Engineer: The target is an SseB protein N-terminal domain-containing protein from Planctomycetota, possibly just one domain of it.

Target sequence: MEFVSESEVNEVLSSQGIEHDPRGDEKIFLKMNAGDEHVRLHLSTAESPVEPADGATVISVEMERLPQVIEHIIHLLHMDQILLVPVGKWRKVFDAVAFSLAENEDWQEIDAAATVELNTRDPLLCEPQDFHTLIALIGALMNDADSEGQGMLMISPAAPILIEVNPAGAIRIDLGNQVLADELEDAFVR

Starting minibinder: REAELERFREYLRKIEPKRKRRAEEKVAASGGENGEEELEALYEEIEEYLESRYERFLEKLAR

Folding the sequences together gives this model.
């Protein structure tokens, strides 16, 4: 995993029809504008206070299973690269996971390098060799009560895929392709 | 609990010089006119940040 420039995210967002929805200065909210092909999935635990978007297909998942479900989704959608962006800023993410990932050497190399990036949303570029670290990070965020609703955005540079991980026990999935959505729904219904 | 506290203290002692060294490398690479002032500010930020991590950890243990 390595940090890339925030401008690369803006180029990817534009190319995928993903817009910044102005809801505040401290957190970003991303909205997919895919018209009739836009599919919304909401995976949540029974205890999650996070409300699904209008028109979202809701799928119930146990909190302990959410990291493995995300790993399965990455595989089903054939994601070879993931731009990882905090909803807030990196400082909140690094603070929230420091205890849980203290012995994760791969994460600790990223942590040690993240001084100027702490006050940014500069994306981490993740490739298949990084996915085990990405899943560990998501697991730590989901199990950390101190994350205070800090979310993580996962963006594909190659396809109209937007995933928002909410530590309050919800995952929002926005897809600009109904074929991809059908594949996910078949996997979770059966 | 006490074993977890000792491991986290050791982690903090280990990561602080790593973070400071990475900050030194970044300031040197930028070649800024105020490199010493930038580096001093980064050292203070790193120290405050790691102190805040320790405080968060203590709060978690209290729960």
């Amino acid at each position: 995993m390595e940090f890339v420039s925030e401008s690369e995210v803006n180029e990817v967002l534009s190319s995928q029809g993903i817009e910044h929805d102005p809801r505040g200065d401290e957190k970003i909210f991303l909205k997919m504008n895919a018209g009739d092909e836009h599919v919304r999935l909401h995976l949540s635990t029974a205890e999650s206070p996070v409300e699904p978007a209008d028109g979202a297909t809701v799928i119930s998942v146990e909190m302990e299973r959410l990291p493995q479900v995300i790993e399965h989704i990455i595989h089903l959608l054939h994601m070879d690269q993931i731009l990882l962006v905090p909803v807030g800023k990196w400082r909140k993410v690094f603070d929230a996971v420091a205890f849980s990932l203290a012995e994760n050497e791969d994460w600790q190399e990223i942590d040690a390098a993240a001084t100027v990036e702490l006050n940014t949303r500069d994306p981490l570029l993740c490739e298949p060799q990084d996915f085990h670290t990405l899943i560990a990070l998501i697991g730590a965020l989901m199990n950390d009560a101190d994350s205070e609703g800090q979310g993580m955005l996962m963006i594909s540079p190659a396809a109209p895929i937007l995933i928002e991980v909410n530590p309050a026990g919800a995952i929002r999935i926005d897809l600009g392709n109904q074929v991809l959505a059908d594949e996910l729904e078949d996997a979770f219904v059966r | 609990r006490e074993a977890e506290l000792e491991r986290f203290r050791e982690y903090l002692r280990k990561i602080e010089p790593k973070r400071k060294r990475r900050a030194e490398e970044k300031v040197a690479a930028s070649g800024g006119e105020n490199g010493e002032e930038e580096l001093e500010a980064l050292y203070e930020e790193i120290e405050e940040y790691l102190e805040s991590r320790y405080e968060r950890f203590l709060e978690k243990l209290a729960r």

How does this 63-residue design sit?

Analyst: It lays two helices against a largely helical, acidic surface. Helix 1 runs from the target's Phe99 past Ala112 to Glu117, while helix 2 covers the target's Arg91, Asp95 and Phe99. All structures and binding effects here are computed estimates that experiments would have to confirm.

Engineer: The binder's Lys18, in helix 1, forms a salt bridge with the target's Glu109 and rests against Ala112. Rate K18R: helps, hurts, or neutral?

Analyst: It hurts, by prediction. The binder no longer settles into a reliable pose, so there are no contacts to explain why keeping the positive charge isn't enough.

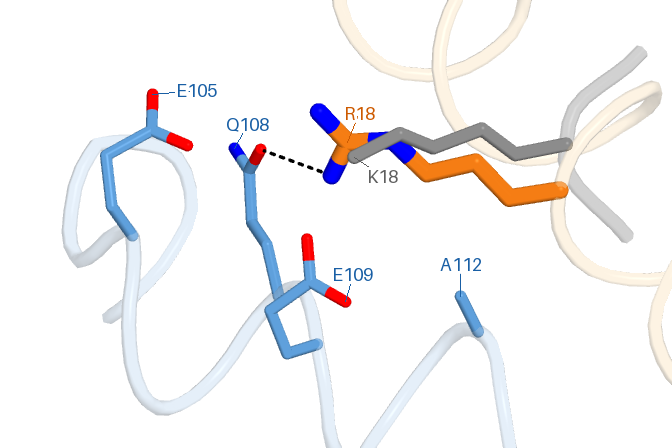
K18R beside the target's Gln108, Glu109 and Ala112, with the old side chain gray, the new one orange and target residues blue. Here and below, any dashes link polar atoms that lie close in one sampled model; the text goes by what most predictions agree on, which may be fewer bonds.

Engineer: The binder's Glu55, in helix 2, has no lasting contact with the target. Tell me whether E55R affects binding.

Analyst: It doesn't appear to in the predictions. Arg55 makes no lasting contact either, which probably explains why reversing the charge matters so little.

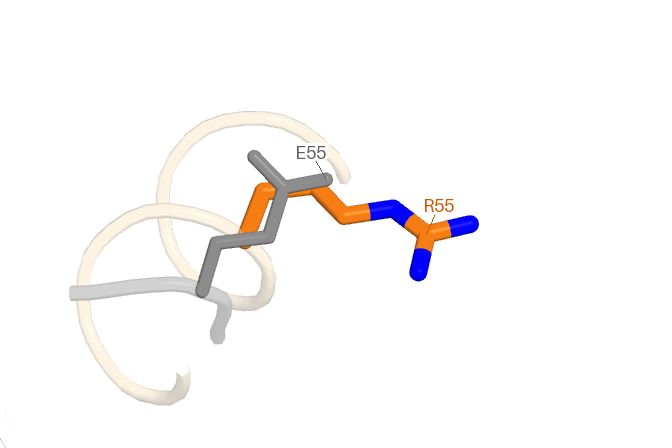
E55R, with no target residue near enough to be drawn.

Engineer: Back to the binder's Lys18, paired with the target's Glu109. In which direction does K18Q push binding?

Analyst: Downward, as modelled, and the pose is uncertain. Glutamine cannot form a salt bridge, but arginine also suffers in this design, so lost charge can't be the whole explanation.

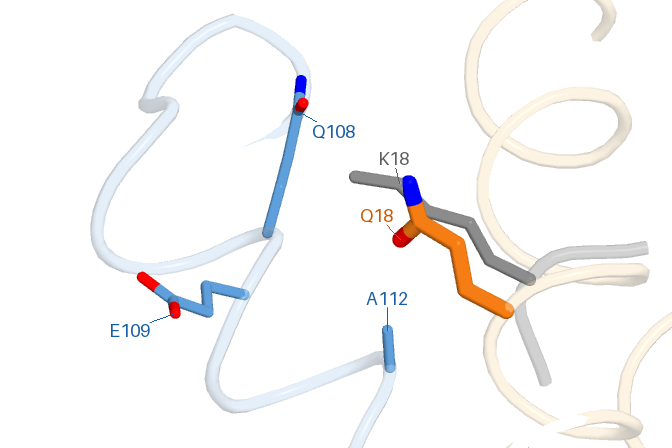
K18Q near the target's Gln108, Glu109 and Ala112.

Engineer: Early in helix 1, the binder's Glu4 only grazes the target's Phe99. Is the E4L mutant a stronger binder?

Analyst: No, it is predicted to bind about as well. Leu4 does lie against Phe99, but a hydrophobic contact at the edge of the interface seems to add little. The starting design is still the best so far.

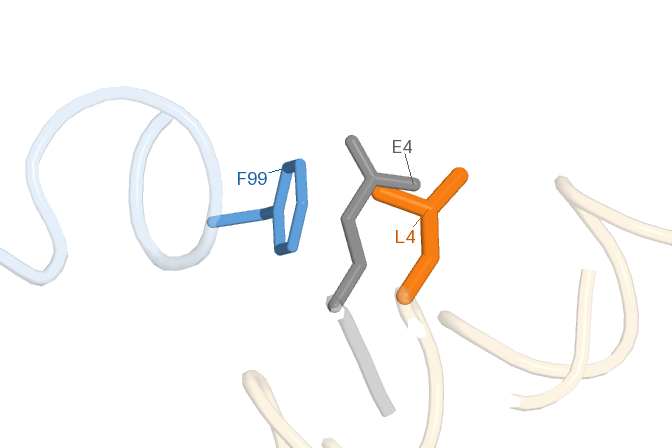
E4L beside the target's Phe99.

Engineer: The binder's Tyr49, in helix 2, touches the target's Arg91, Asp95 and Leu118, and hydrogen-bonds to Asp95. Would Y49M be a gain or a loss?

Analyst: A predicted gain, making this the best design so far. Met49 keeps only the Arg91 contact, while the binder's Arg56 gains a salt bridge to the target's Asp146. A flexible side chain may let the helix seat better than a rigid ring does.

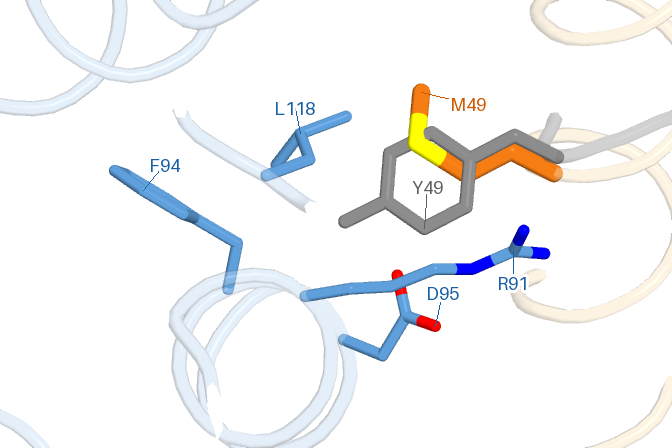
Y49M among the target's Arg91, Phe94, Asp95 and Leu118.

Engineer: With Met49 in place, the binder's Lys18 still meets the target's Glu109 and Ala112. Would the K18R mutant be preferred over the best design so far?

Analyst: No; neither is expected to bind better, so lysine stays. This time Arg18 reproduces both the salt bridge and the Ala112 contact. Perhaps the design with Met49 tolerates small disturbances more readily.

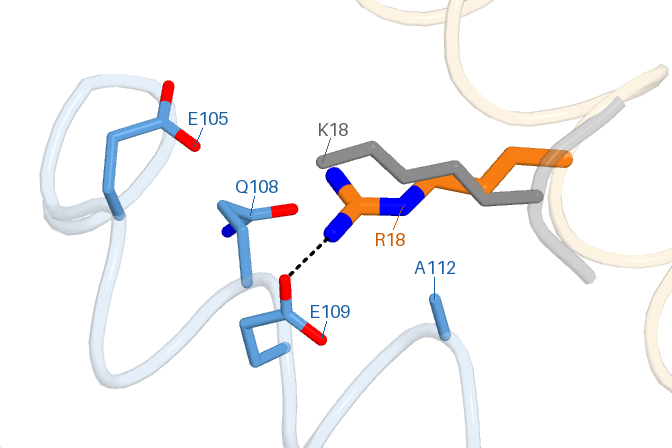
K18R near the target's Glu105, Gln108, Glu109 and Ala112.

Engineer: The binder's Phe8, in helix 1, lies against the target's Phe99. How would you rate F8M?

Analyst: It is predicted to hurt, and no dependable pose emerges. This version of the binder may rely on the contact between the aromatic rings, though without a pose that remains a guess.

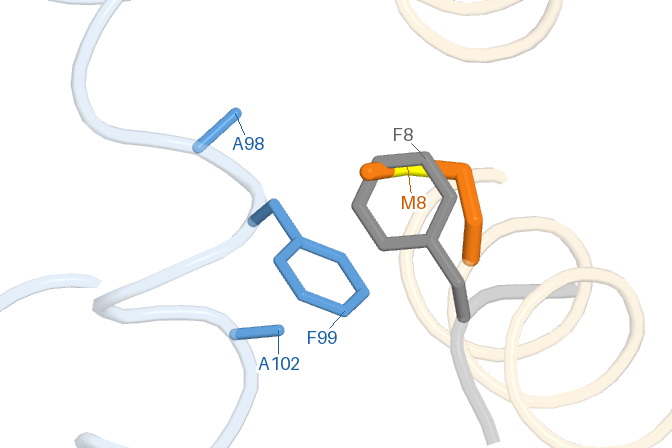
F8M facing the target's Ala98, Phe99 and Ala102.

Engineer: Further along helix 1, the binder's Ala23 just brushes the target's Thr115. Does A23R affect binding?

Analyst: It seems to: computed binding weakens, and the binder's placement becomes uncertain. There may be too little room beside Thr115 for a long side chain.

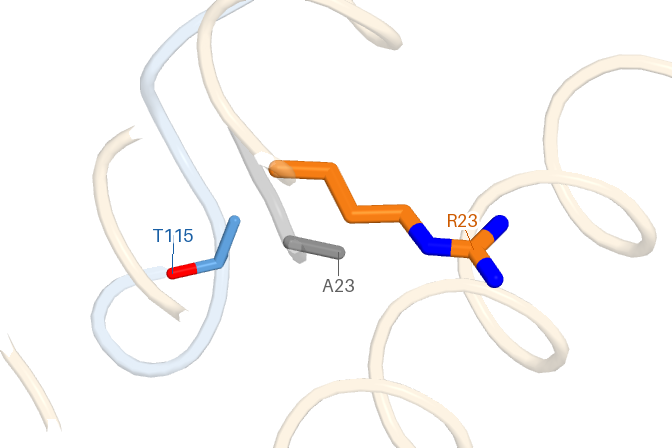
A23R next to the target's Thr115.

Engineer: The binder's Arg22, in helix 1, forms a salt bridge with the target's Glu109 and covers Ala112 and Ala113. Which way does R22L push binding?

Analyst: Nowhere; the prediction stays put. Leu22 gives up the salt bridge but still covers both alanines, suggesting that charge is dispensable here.

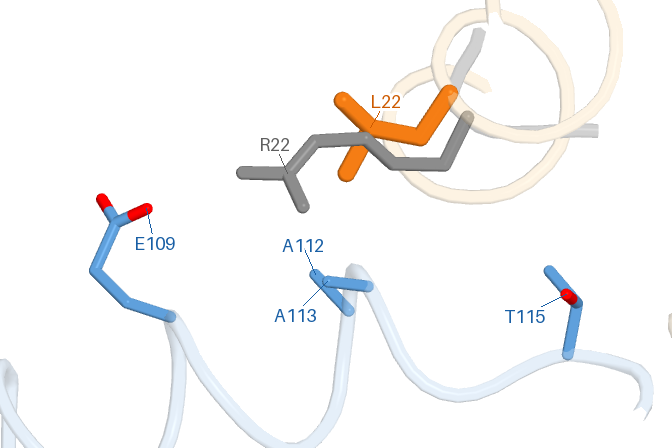
R22L near the target's Glu109, Ala112, Ala113 and Thr115.

Engineer: So Arg22 remains, with its salt bridge and alanine contacts. Is the R22Y mutant a stronger binder?

Analyst: Yes, it is modelled as stronger and becomes the best design so far. Tyr22 covers the target's Ala112 and Ala113 and hydrogen-bonds to Glu109. Alanines leave a shallow surface, which a flat ring plausibly fits better than arginine or leucine.

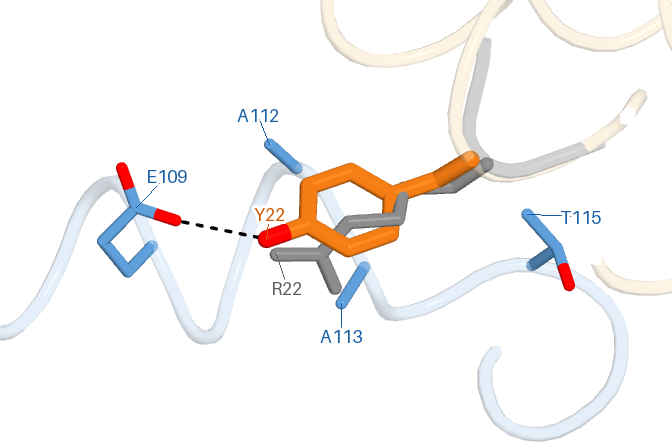
R22Y near the target's Glu109, Ala112, Ala113 and Thr115.

Engineer: The binder's Arg19, in helix 1, hydrogen-bonds to the backbone of the target's Asp111 and Ala114, forms a salt bridge with Asp111 and touches Ala112. Is R19M a gain or a loss?

Analyst: A gain in predicted binding, so Met19 joins Tyr22 and Met49. It loses the polar bonds but nestles against Asp111 and Ala112. The binder's Lys26 now also reaches the target's Val116, and Met49 reaches Leu118. Removing arginine's broad tip may allow a closer fit.

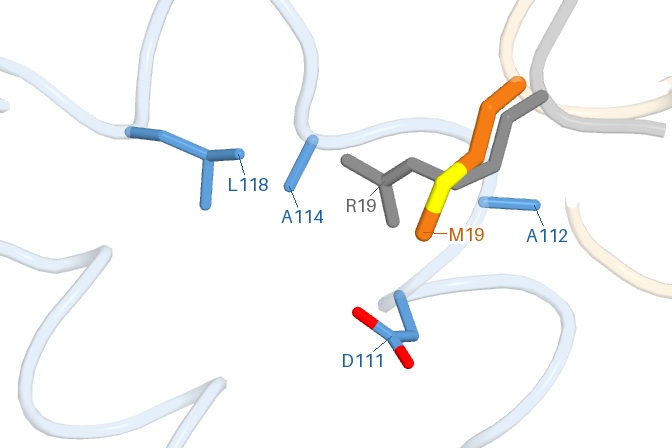
R19M among the target's Asp111, Ala112, Ala114 and Leu118.

Engineer: The binder's Lys18 now has new neighbors but still contacts the target's Glu109 and Ala112. Would K18R be preferred here?

Analyst: No; the two are predicted to bind alike, and lysine stays. Arg18 makes the same contacts, so either positive residue seems to serve in this setting.

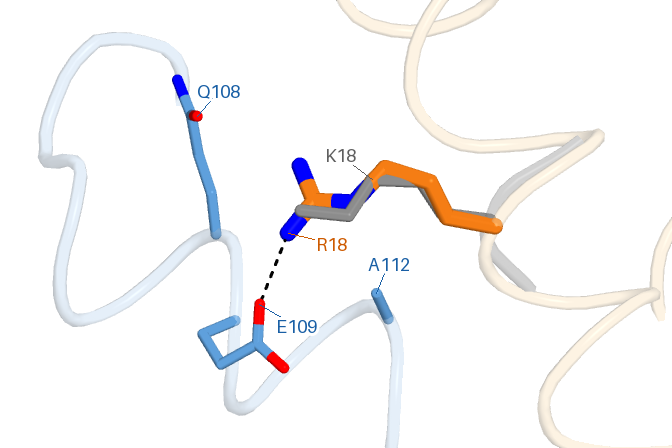
K18R beside the target's Gln108, Glu109 and Ala112.

Engineer: The binder's Phe8 now spans the target's Ala98, Phe99 and Ala102. Rate F8I: helps, hurts, or neutral?

Analyst: It hurts in the model. Ile8 holds no stable contact with the target, and the binder's Tyr11 loses touch with the target's Gln108. Isoleucine is hydrophobic, but it branches near the backbone and probably lacks the reach.

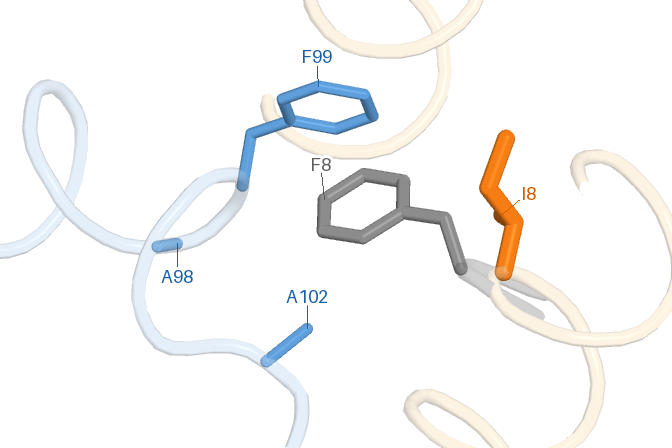
F8I facing the target's Ala98, Phe99 and Ala102.

Engineer: In the middle of helix 1, the binder's Ile15 sits against the target's Gln108 and Ala112. Tell me whether I15S affects binding.

Analyst: It seems to: predicted binding weakens. Ser15 keeps neither contact, and the binder's Phe8 slips off the target's Ala98. Small, polar serine likely leaves a gap where isoleucine supplies nonpolar bulk.

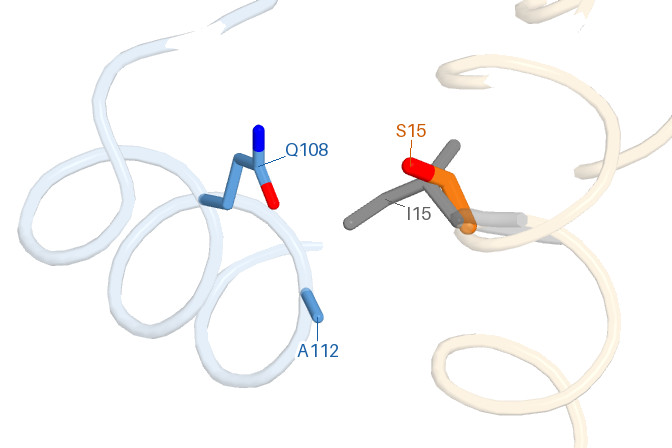
I15S near the target's Gln108 and Ala112.

Engineer: The binder's Tyr22 covers the target's Ala112 and Ala113 and hydrogen-bonds to Glu109. In which direction does Y22H push binding?

Analyst: Neither way, by prediction, so tyrosine is kept. His22 covers both alanines without the hydrogen bond, which suggests that the ring matters more than the bond.

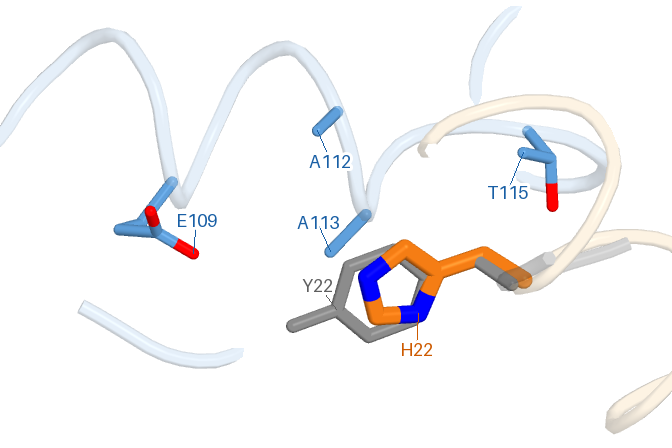
Y22H near the target's Glu109, Ala112, Ala113 and Thr115.

Engineer: Next is M19K/E38R/E48K/S52E. The binder's Met19 touches the target's Asp111 and Ala112. In helix 2, Glu38 has no regular target partner, Glu48 forms a salt bridge with the target's Arg91, and Ser52 only skims Arg91. Is this mutant a stronger binder?

Analyst: Yes, it is predicted to be stronger, and the whole set is carried forward. Lys19 keeps methionine's contacts and restores the Asp111 salt bridge and the hydrogen bonds to the Asp111 and Ala114 backbone, perhaps fitting better than arginine because it is slimmer. Glu52 takes over the salt bridge with Arg91, which Lys48 hardly reaches, and Arg38 has no lasting contact. Because they arrive together, no single mutation can take the credit.

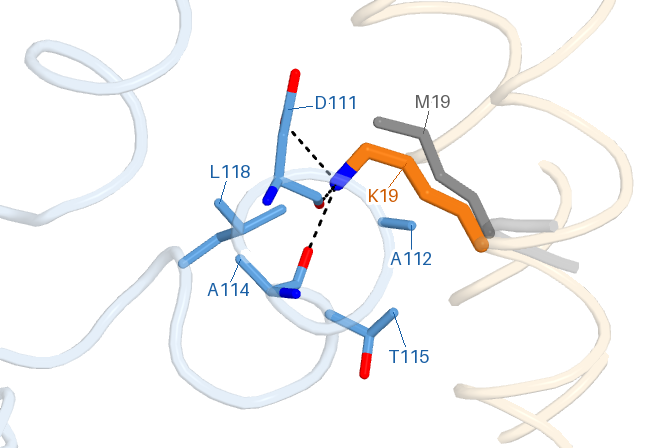
M19K, from the combined mutant, among the target's Asp111, Ala112, Ala114, Thr115 and Leu118.

Engineer: The binder's Ala23 now rests against the target's Thr115. Would A23K be a gain or a loss?

Analyst: A large predicted loss. Lys23 touches Thr115 and even hydrogen-bonds to it, but further back along the helix the binder's Phe8 loses the target's Phe99 and Ala102, and Lys14 loses its hydrogen bond to Gln108. A long side chain may lever the helix out of place, which would also fit the result with arginine.

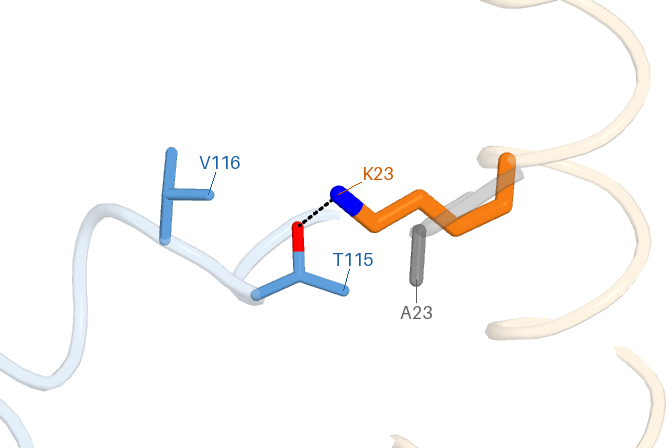
A23K beside the target's Thr115 and Val116.

Engineer: With Ala23 retained, the binder's Phe8 contacts the target's Ala98, Phe99 and Ala102. Would the F8M mutant be preferred over the best design so far?

Analyst: Yes, it is computed to bind better, and it is kept. Met8 touches only Phe99, and the binder's Ala23 and Lys26 lose contact with the target's Thr115 and Val116 respectively, so the contacts don't explain the gain. The same mutation hurts in the earlier design, so its effect apparently depends on the rest of the interface.

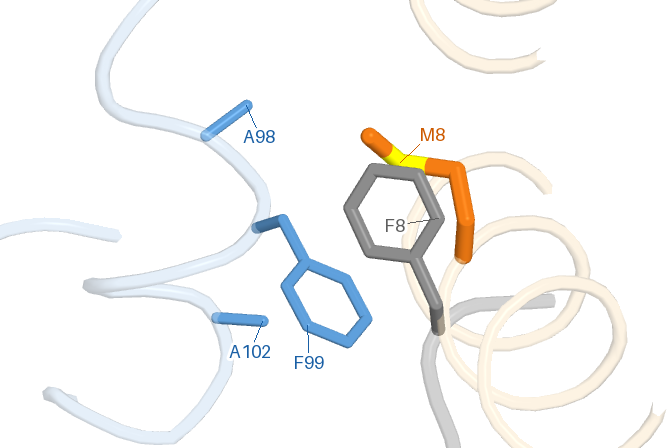
F8M facing the target's Ala98, Phe99 and Ala102.

Engineer: Which design is best overall?

Analyst: That last mutant, which is F8M/R19K/R22Y/E38R/E48K/Y49M/S52E relative to the start. It is predicted to bind far better than the starting design, and its interface is modelled with confidence.

Final sequence: REAELERMREYLRKIEPKKKRYAEEKVAASGGENGEERLEALYEEIEKMLEERYERFLEKLAR

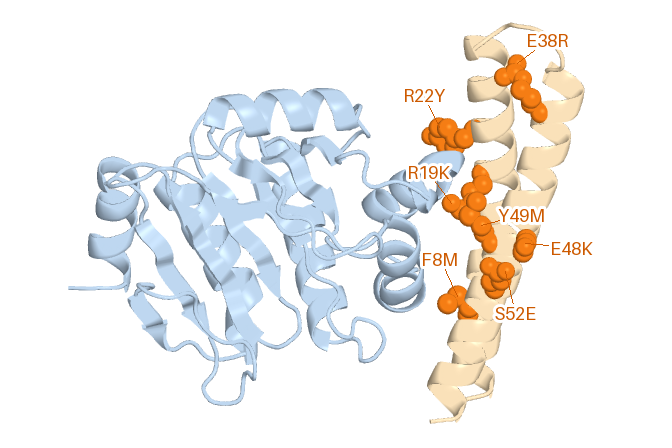
The whole final complex, with the target pale blue, the binder pale orange and the side chains that differ from the start as orange spheres.

Engineer: What does this target want from a binder?

Analyst: The predictions favor close nonpolar contact bordered by complementary charges. On the binder's helix 1, position 8 needs enough reach to meet the target's Phe99, using phenylalanine or, in the final setting, methionine. Position 15 favors hydrophobic bulk against Gln108 and Ala112, and position 22 a ring over Ala112 and Ala113. A positive residue at 18 pairs with Glu109, lysine being the more dependable. At 19, the slim methionine or lysine appears to suit the surface around Asp111.

On helix 2, the predictions favor methionine over tyrosine at 49, beside the target's Arg91 and Leu118. The final model also pairs the binder's Glu52 with Arg91, and its Arg53, Arg56 and Lys60 with target aspartates, though none of these is tested alone.

They argue against isoleucine at 8, serine at 15, glutamine at 18 and, above all, long side chains at 23, where alanine fits beside the target's Thr115. An added hydrogen bond there is not expected to make up for contacts lost along the helix.